A nanobody against a STAS/SEC14 domain-containing protein

The target is a STAS/SEC14 domain-containing protein from an unclassified Winogradskyella, and the binder is a 113-residue nanobody. Every structure and outcome here is computed, not measured.

Target sequence: MTDSLHLYFCDITIFKNYFIVVMKEGTDITVGHSDVLFDISKTYFGGKQFVYISNRINSYSVNPNVYKKINEIENLAGFAVVSYGFKTSGNVKIEQLYFDKPIEVFDNINDAKEWAKSVVKNLT

Starting nanobody: QVQLQESGGGLVQPGGSLRLSCAASGTITSLDYLGWYRQAPGKERELVASIFKSDKTYYAESVEGRFTISRDNVKNTLYLQMNSLKPEDTAMYYCRDYDTNSWGQGTQVTVSS

Backbone model:
């Protein structure tokens, strides 16, 4: 772990080649929130390849345009979803429609972390 | 709530220097992640530089090597030292605290011959 952030809409843990985002309960995520995450990625990764890990501990909603905006990040190498409990893959299917980068779903954070490291290593 | 106040802007000739300050006041819980943004006329606001509590920094390519972000945790003040200023650096400069999503009112920097 390189750093951690407590923001008004989420908590972020930053590692060398990925960050883990936990959205706050009941948040409606819009493009403005994704702009903050983009600025953080510039600050921490610059132009280096990184993975976004969505750790879905809480319930929140995402405007689909957010996924289009995140997909425009050139150095975003992949998107991991950590989901707890049995759920349909509806949100992941929506994300796949807007995303042309690797997306994977996990049931624990450690598998997502290992996947993130593998994705970035395969691109160097 | 954190309140942010920028100062130090002004008119300067190309090649000149300015030091911007951003004083934080009010209810301050942390200043763990801070940034300077700028907005030129007719353009969107853009990130110029950022600093974490760990002193890790980021600079936009257009300012790297010329600008230095720093902070004084005792005074709760963020700084931007701007050297070798160019006309394209002309903009309103804003500081931002990401913990509270707070912005300052801005300070104008004008670089002209």
């Amino acid at each position: 772990m390189t750093d951690s952030l407590h923001l008004y809409f989420c908590d972020i843990t930053i590692f060398k080649n990925y960050f883990i985002v936990v959205m706050k309960e009941g948040t409606d995520i819009t493009v403005g929130h994704s702009d903050v995450l983009f600025d953080i990625s510039k600050t921490y990764f610059g132009g280096k390849q990184f993975v976004y890990i969505s750790n879905r501990i809480n319930s929140y909603s995402v405007n689909p345009n957010v996924y289009k905006k995140i997909n425009e990040i050139e150095n975003l190498a992949g998107f991991a979803v950590v989901s707890y409990g049995f759920k349909t893959s509806g949100n992941v299917k929506i994300e796949q429609l807007y995303f042309d980068k690797p997306i994977e779903v996990f049931d624990n954070i450690n598998d997502a972390k290992e996947w993130a490291k593998s994705v970035v290593k395969n691109l160097t | 709530q954190v309140q942010l106040q920028e100062s130090g802007g002004g008119l300067v000739q190309p090649g000149g220097s300015l030091r911007l300050s951003c004083a934080a006041s009010g209810t301050i819980t942390s200043l763990d992640y801070l940034g300077w943004y700028r907005q030129a006329p007719g353009k969107e606001r853009e990130l110029v530089a950022s600093i974490f509590k760990s002193d890790k920094t980021y600079y936009a390519e257009s300012v790297e090597g010329r600008f230095t972000i720093s902070r004084d945790n005792v005074k709760n003040t963020l700084y931007l030292q701007m050297n070798s200023l160019k006309p394209e650096d002309t903009a309103m400069y804003y500081c931002r605290d990401y913990d509270t999503n707070s912005w300052g009112q801005g300070t104008q920097v004008t670089v002209s011959s």

Numbering is sequential along each chain, without an antibody scheme, and all substitutions are in the nanobody.

The starting design sits across the target's N-terminal strand, the following loop and a helix. Nanobody Tyr33 and Phe52 rest on target Leu5, while Tyr37, Arg96 and Tyr98 surround target Asp39 in the helix. Each candidate is made from the working design, the best so far, and compared with it.

Would you expect Ser54→Asn with Lys56→Arg to destabilise the complex? In CDR2, Ser54 grazes target Asp3 and Lys56 lies against target Tyr44.

Result: Yes, it is likely destabilised. The candidate finds no reliable pose, so nothing explains why such conservative changes fare poorly.

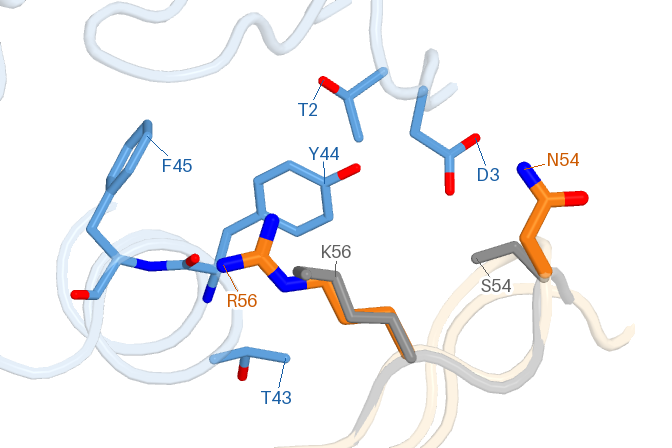
Lys56→Arg and Ser54→Asn overlaid on the earlier pose near target Asp3 and Tyr44, with old side chains gray, new ones orange and target residues blue. These views use one predicted model apiece and draw its polar contacts as dashes; the discussion ignores those that don't recur across predictions.

Is Ser50→Gly with Arg96→Ser worth making? Ser50 in CDR2 hydrogen-bonds to target Thr43, and Arg96 in CDR3 forms a salt bridge with target Asp39.

Result: Probably not; binding is predicted to fall, and the placement becomes uncertain. Removing a hydroxyl and a positive charge together may leave too little to anchor the helix.

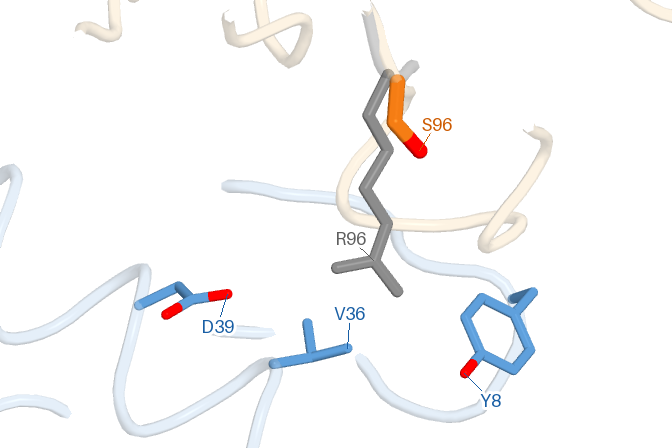
Arg96→Ser overlaid on the earlier pose near target Tyr8, Val36 and Asp39.

Would adopting Ser50→Asp, Thr57→Asp, Tyr58→Arg and Asp99→Tyr improve the working design? Ser50 bonds to target Thr43, and Tyr58 leans on target Lys42 and Thr43. Thr57 has no lasting contact, while Asp99 brushes target His6, Leu7 and Tyr8.

Result: No, a predicted setback, without a dependable pose. Asp50 might be repelled by target Asp39, though any of the four could be responsible.

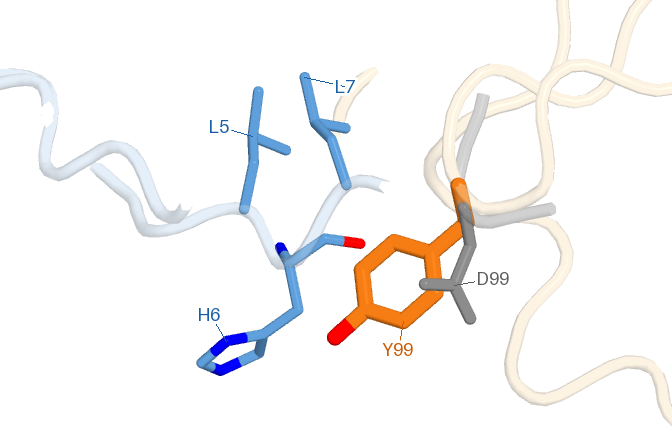
Asp99→Tyr overlaid on the earlier pose near target Leu5, His6 and Leu7.

Good or bad for binding: Tyr33→Lys, Ser50→Asp and Tyr98→Val? Tyr33 in CDR1 covers target Leu5, Ser50 bonds to target Thr43, and Tyr98 presses against target Asp39.

Result: Bad, by prediction, and no clear pose emerges. Asp50 appears again, consistent with an acid being unwelcome there, but two aromatic rings go too.

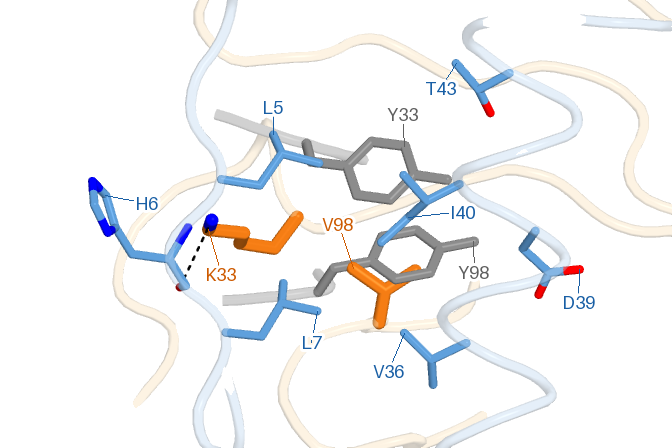
Tyr33→Lys and Tyr98→Val near target Leu5, Val36 and Asp39.

Does Tyr98→Lys with Asp99→Asn hurt or help? These CDR3 neighbours respectively lie against target Asp39 and skim the target's His6 to Tyr8 stretch.

Result: It is predicted to hurt, leaving the binding mode unresolved. Lysine looks a natural partner for aspartate, but a flexible chain may not replace a ring's packing.

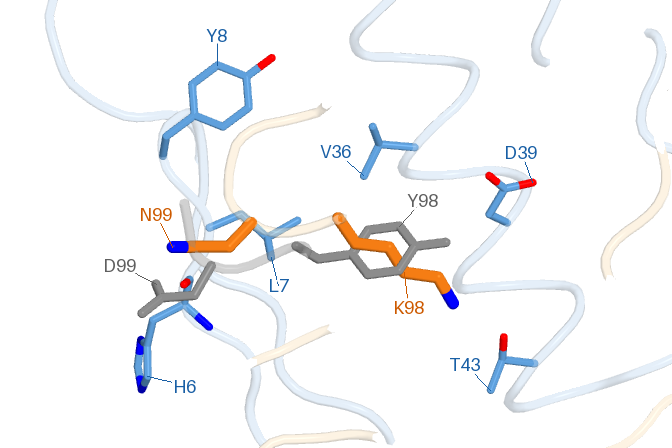
Tyr98→Lys and Asp99→Asn near target His6, Tyr8 and Asp39.

Should Lys56→Tyr with Asn101→Tyr be avoided? Lys56 touches target Tyr44, while Asn101 in CDR3 both rests on and hydrogen-bonds to target Tyr8.

Result: Yes, predicted binding drops. With no trustworthy pose, there is no sign that the added rings stack on the target's tyrosines.

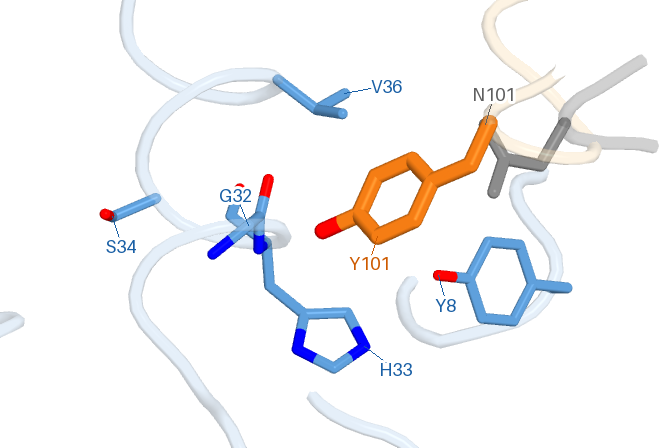
Asn101→Tyr near target Tyr8, His33 and Val36.

Would Tyr33→Ala, Lys56→Leu, Tyr58→Leu and Asn101→Gly destabilise the complex? In order, the old residues contact target Leu5, Tyr44, the Lys42 and Thr43 pair, and Tyr8.

Result: Yes, that is the prediction, and the nanobody has no settled position. All four lose polar groups, but their effects cannot be separated.

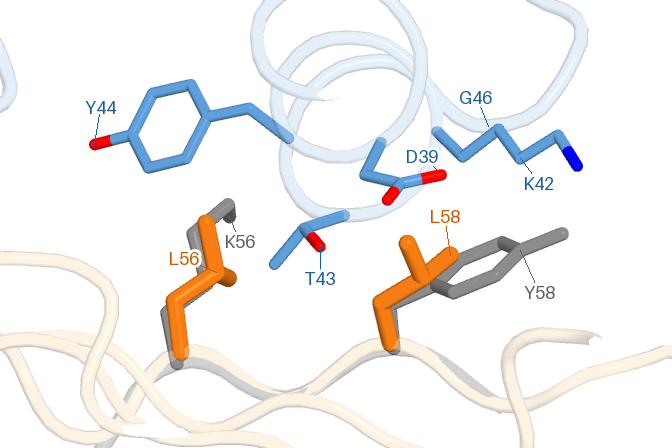
Tyr58→Leu and Lys56→Leu overlaid on the earlier pose near target Lys42, Thr43 and Tyr44.

Is Tyr33→Ala with Tyr58→Ile worth trying? The first ring meets target Leu5, the second target Lys42 and Thr43.

Result: Probably not; weaker binding is expected, again with an uncertain pose. Both contacts may be lost with nothing to compensate.

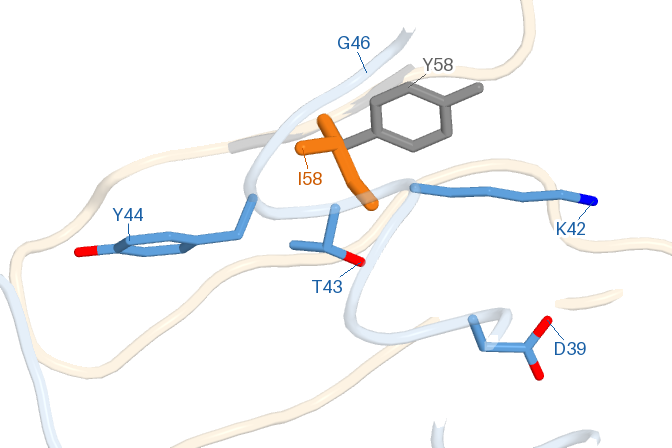
Tyr58→Ile overlaid on the earlier pose near target Asp39, Lys42 and Thr43.

Would switching to Thr57→Tyr with Asp99→Trp be an improvement? Thr57 makes no consistent contact, and Asp99 only skirts target His6 to Tyr8.

Result: No, a computed setback with no credible pose. Extra aromatic bulk at these margins seems to find no pocket to fill.

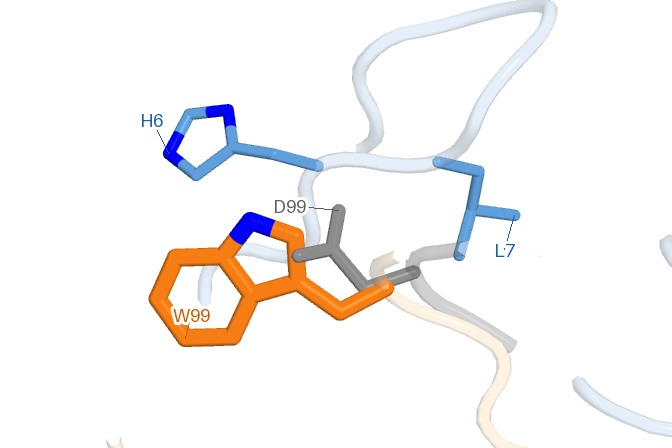
Asp99→Trp near target His6 and Leu7.

Good or bad: Tyr33→Asp, Phe52→Met and Asn101→His? Tyr33 rests on target Leu5, Phe52 in CDR2 spans target Leu5, Thr43 and Tyr44, and Asn101 bonds to target Tyr8.

Result: Bad for predicted binding, and the placement is unclear. One possible cause is losing the Phe52 ring, which bridges strand and helix.

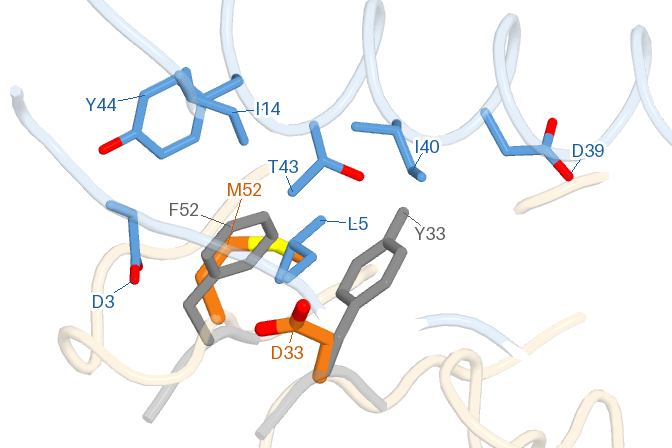
Phe52→Met and Tyr33→Asp overlaid on the earlier pose near target Leu5, Thr43 and Tyr44.

Does Ser54→His with Tyr58→Val hurt or help? Ser54 just reaches target Asp3, and Tyr58 lies along target Lys42 and Thr43.

Result: It hurts in the prediction, with no convincing pose. Like leucine and isoleucine, valine at 58 offers no hydrogen bond to this polar surface, which may matter. The starting design remains the working design.

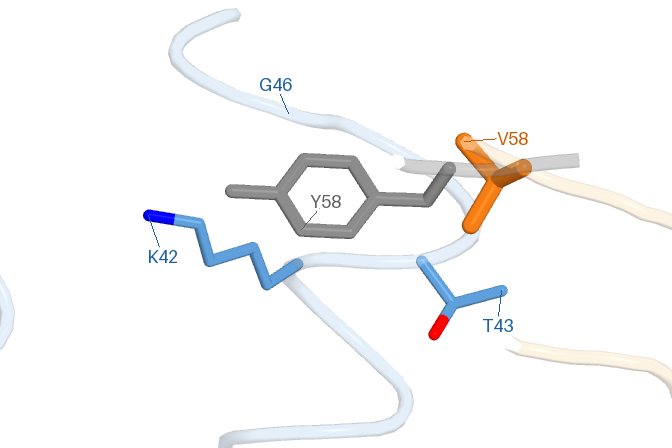
Tyr58→Val near target Lys42 and Thr43.

Should Leu31→Asp, Lys53→Arg, Tyr58→Asn and Asp99→Arg be avoided? Leu31 in CDR1 and Lys53 in CDR2 have no stable contacts. Tyr58 leans on target Lys42 and Thr43, and Asp99 grazes target His6 to Tyr8.

Result: No, predicted binding rises greatly, and all four enter the working design. The pose shifts, and Asn58 hydrogen-bonds to target Asp39 while packing against it and Lys42. Asp31 and Arg53 make no regular contact, and Arg99 touches only lightly.

Nanobody Asp32 now rests on target Leu5 and bonds to the target's His6 backbone. Tyr33 moves from target Leu5 to Val36, and framework Tyr37 lets go of target Asp39. A short amide at 58 plausibly suits that carboxylate, but no single substitution can claim the gain.

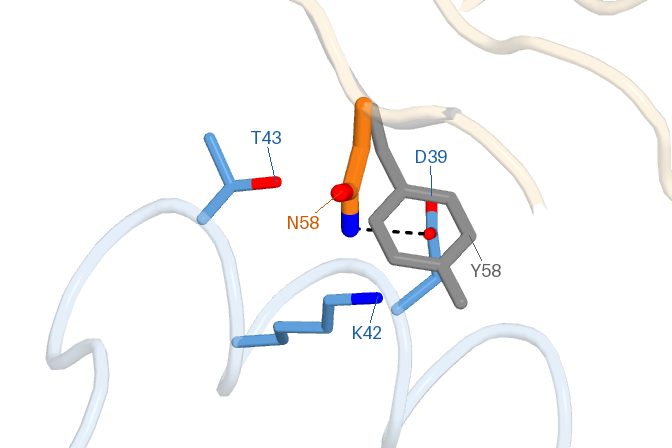
Tyr58→Asn, with both designs superimposed, near target Asp39, Lys42 and Thr43.

Would you expect Phe52→Tyr, Thr57→Asp and Asn101→Gly to destabilise the complex? Phe52 now nestles among target Leu5, Ile40, Thr43 and Tyr44. Thr57 has no regular partner, and Asn101 rests on target Tyr8.

Result: Yes, it is likely destabilised, so the working design stays. Tyr52 bonds to target Asp3 and keeps Leu5 and Tyr44, but leaves Ile40 and Thr43. Asp57 stays clear, and Gly101 scarcely reaches target Tyr8.

Tyr33 returns to target Leu5 and bonds to Thr43, and Arg96 meets target Tyr8. However, Tyr33 loses target Val36, and Asp32 loses target Leu5 and His6. Those losses may outweigh the gains.

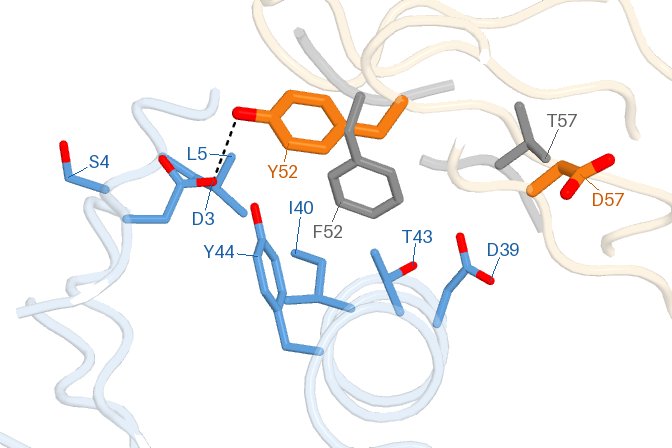
Phe52→Tyr and Thr57→Asp near target Asp3, Leu5, Thr43 and Tyr44.

Is Tyr33→Gly with Lys56→Arg worth making? Tyr33 contacts target Leu7, Val36 and Asp39, hydrogen-bonding to the last, while Lys56 lies against target Thr43 and Tyr44.

Result: Probably, yes. A gain in binding is predicted, and both are carried forward. Gly33 makes no lasting contact, and Arg56 keeps target Tyr44. Nanobody Asp32, Phe52 and Arg53 gain packing on target His6, Asp39 and Asp3 respectively.

Removing the ring may let neighbouring residues settle closer. Earlier candidates that shrank Tyr33 or carried Arg56 scored worse, but they had different companion substitutions and a different starting pose.

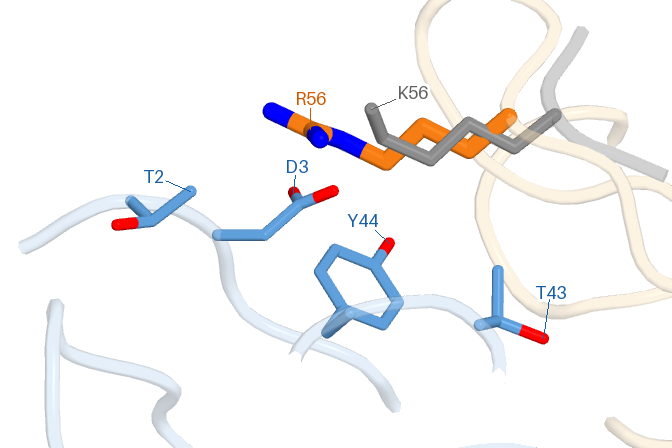
Lys56→Arg near target Asp3, Thr43 and Tyr44.

Would adopting Thr29→Ser with Phe52→Tyr improve the working design? Thr29 in CDR1 has no consistent target contact, while Phe52 touches target Leu5, Asp39, Ile40, Thr43 and Tyr44.

Result: No, a large predicted setback, and the pair is dropped. No reliable pose remains to explain how two small changes cost so much.

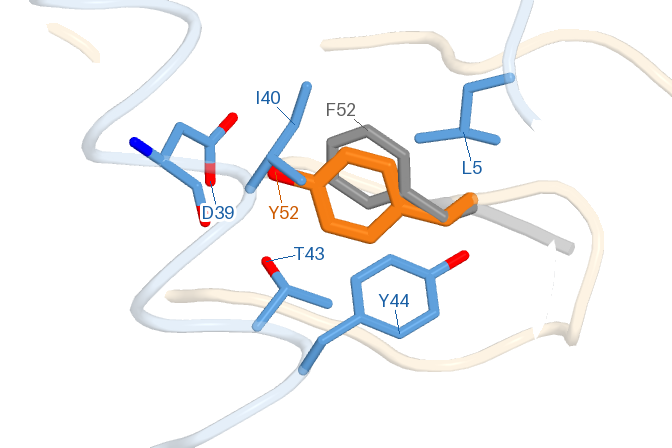
Phe52→Tyr overlaid on the earlier pose near target Leu5, Asp39, Ile40 and Tyr44.

Good or bad for binding: Phe52→Tyr, Ser54→His and Thr57→Asp? Phe52 sits between target Leu5 and the helix, Ser54 has no steady partner, and Thr57 brushes target Thr43.

Result: Good, by prediction, and all three join the working design. Tyr52 keeps its packing on target Leu5, Ile40, Thr43 and Tyr44 and hydrogen-bonds to Asp39, while nanobody Tyr98 loses its bond to that aspartate. His54 makes no regular contact, and Asp57 only grazes target Thr43.

The new hydroxyl may help, yet Tyr52 also appears in two poorer candidates, so its value seems to depend on its companions.

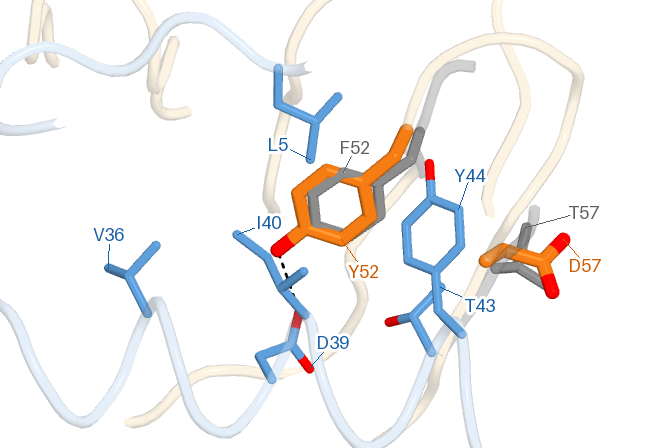
Phe52→Tyr and Thr57→Asp near target Leu5, Asp39, Thr43 and Tyr44.

This design is the best overall, with a confidently modelled interface and far better predicted binding than the start.

Final nanobody: QVQLQESGGGLVQPGGSLRLSCAASGTITSDDGLGWYRQAPGKERELVASIYRHDRDNYAESVEGRFTISRDNVKNTLYLQMNSLKPEDTAMYYCRDYRTNSWGQGTQVTVSS

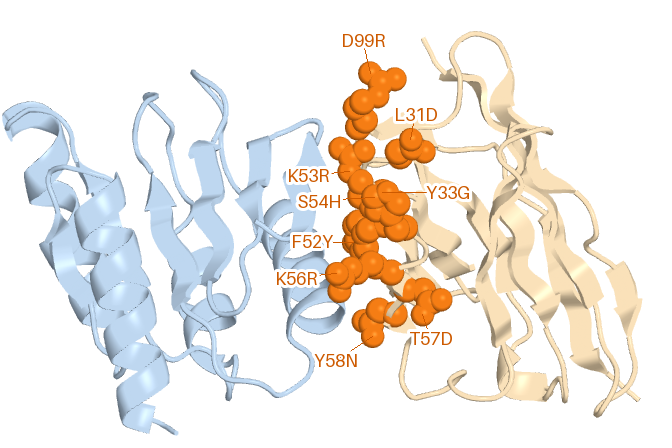
The whole final complex, with the target pale blue, the nanobody pale orange and side chains that differ from the start as orange spheres.

What does this target want from a binder? The predictions favor an aromatic ring at nanobody position 52, lodged among target Leu5, Ile40, Thr43 and Tyr44. They favor neutral hydrogen-bond donors around target Asp39, supplied by Ser50, Tyr52 and Asn58, with framework Leu47 packed alongside. Long basic side chains suit the region around target Asp3, where Arg56 forms a salt bridge and Arg53 packs while bonding to the target's Ser4 backbone.

Along the target's strand and loop, nanobody Asp32 bonds to the backbone of His6. CDR3 holds target Tyr8 through the backbones of Tyr98 and Arg99, a hydrogen bond from Arg96 and packing from Asn101. In this pose, position 33 needs no side chain.

The predictions lean against an acid at 50, aliphatic residues at 58, and replacing Arg96, Tyr98 or Asn101. Each warning comes from combined substitutions, so it is tentative, and a residue disfavored in one combination may still suit another.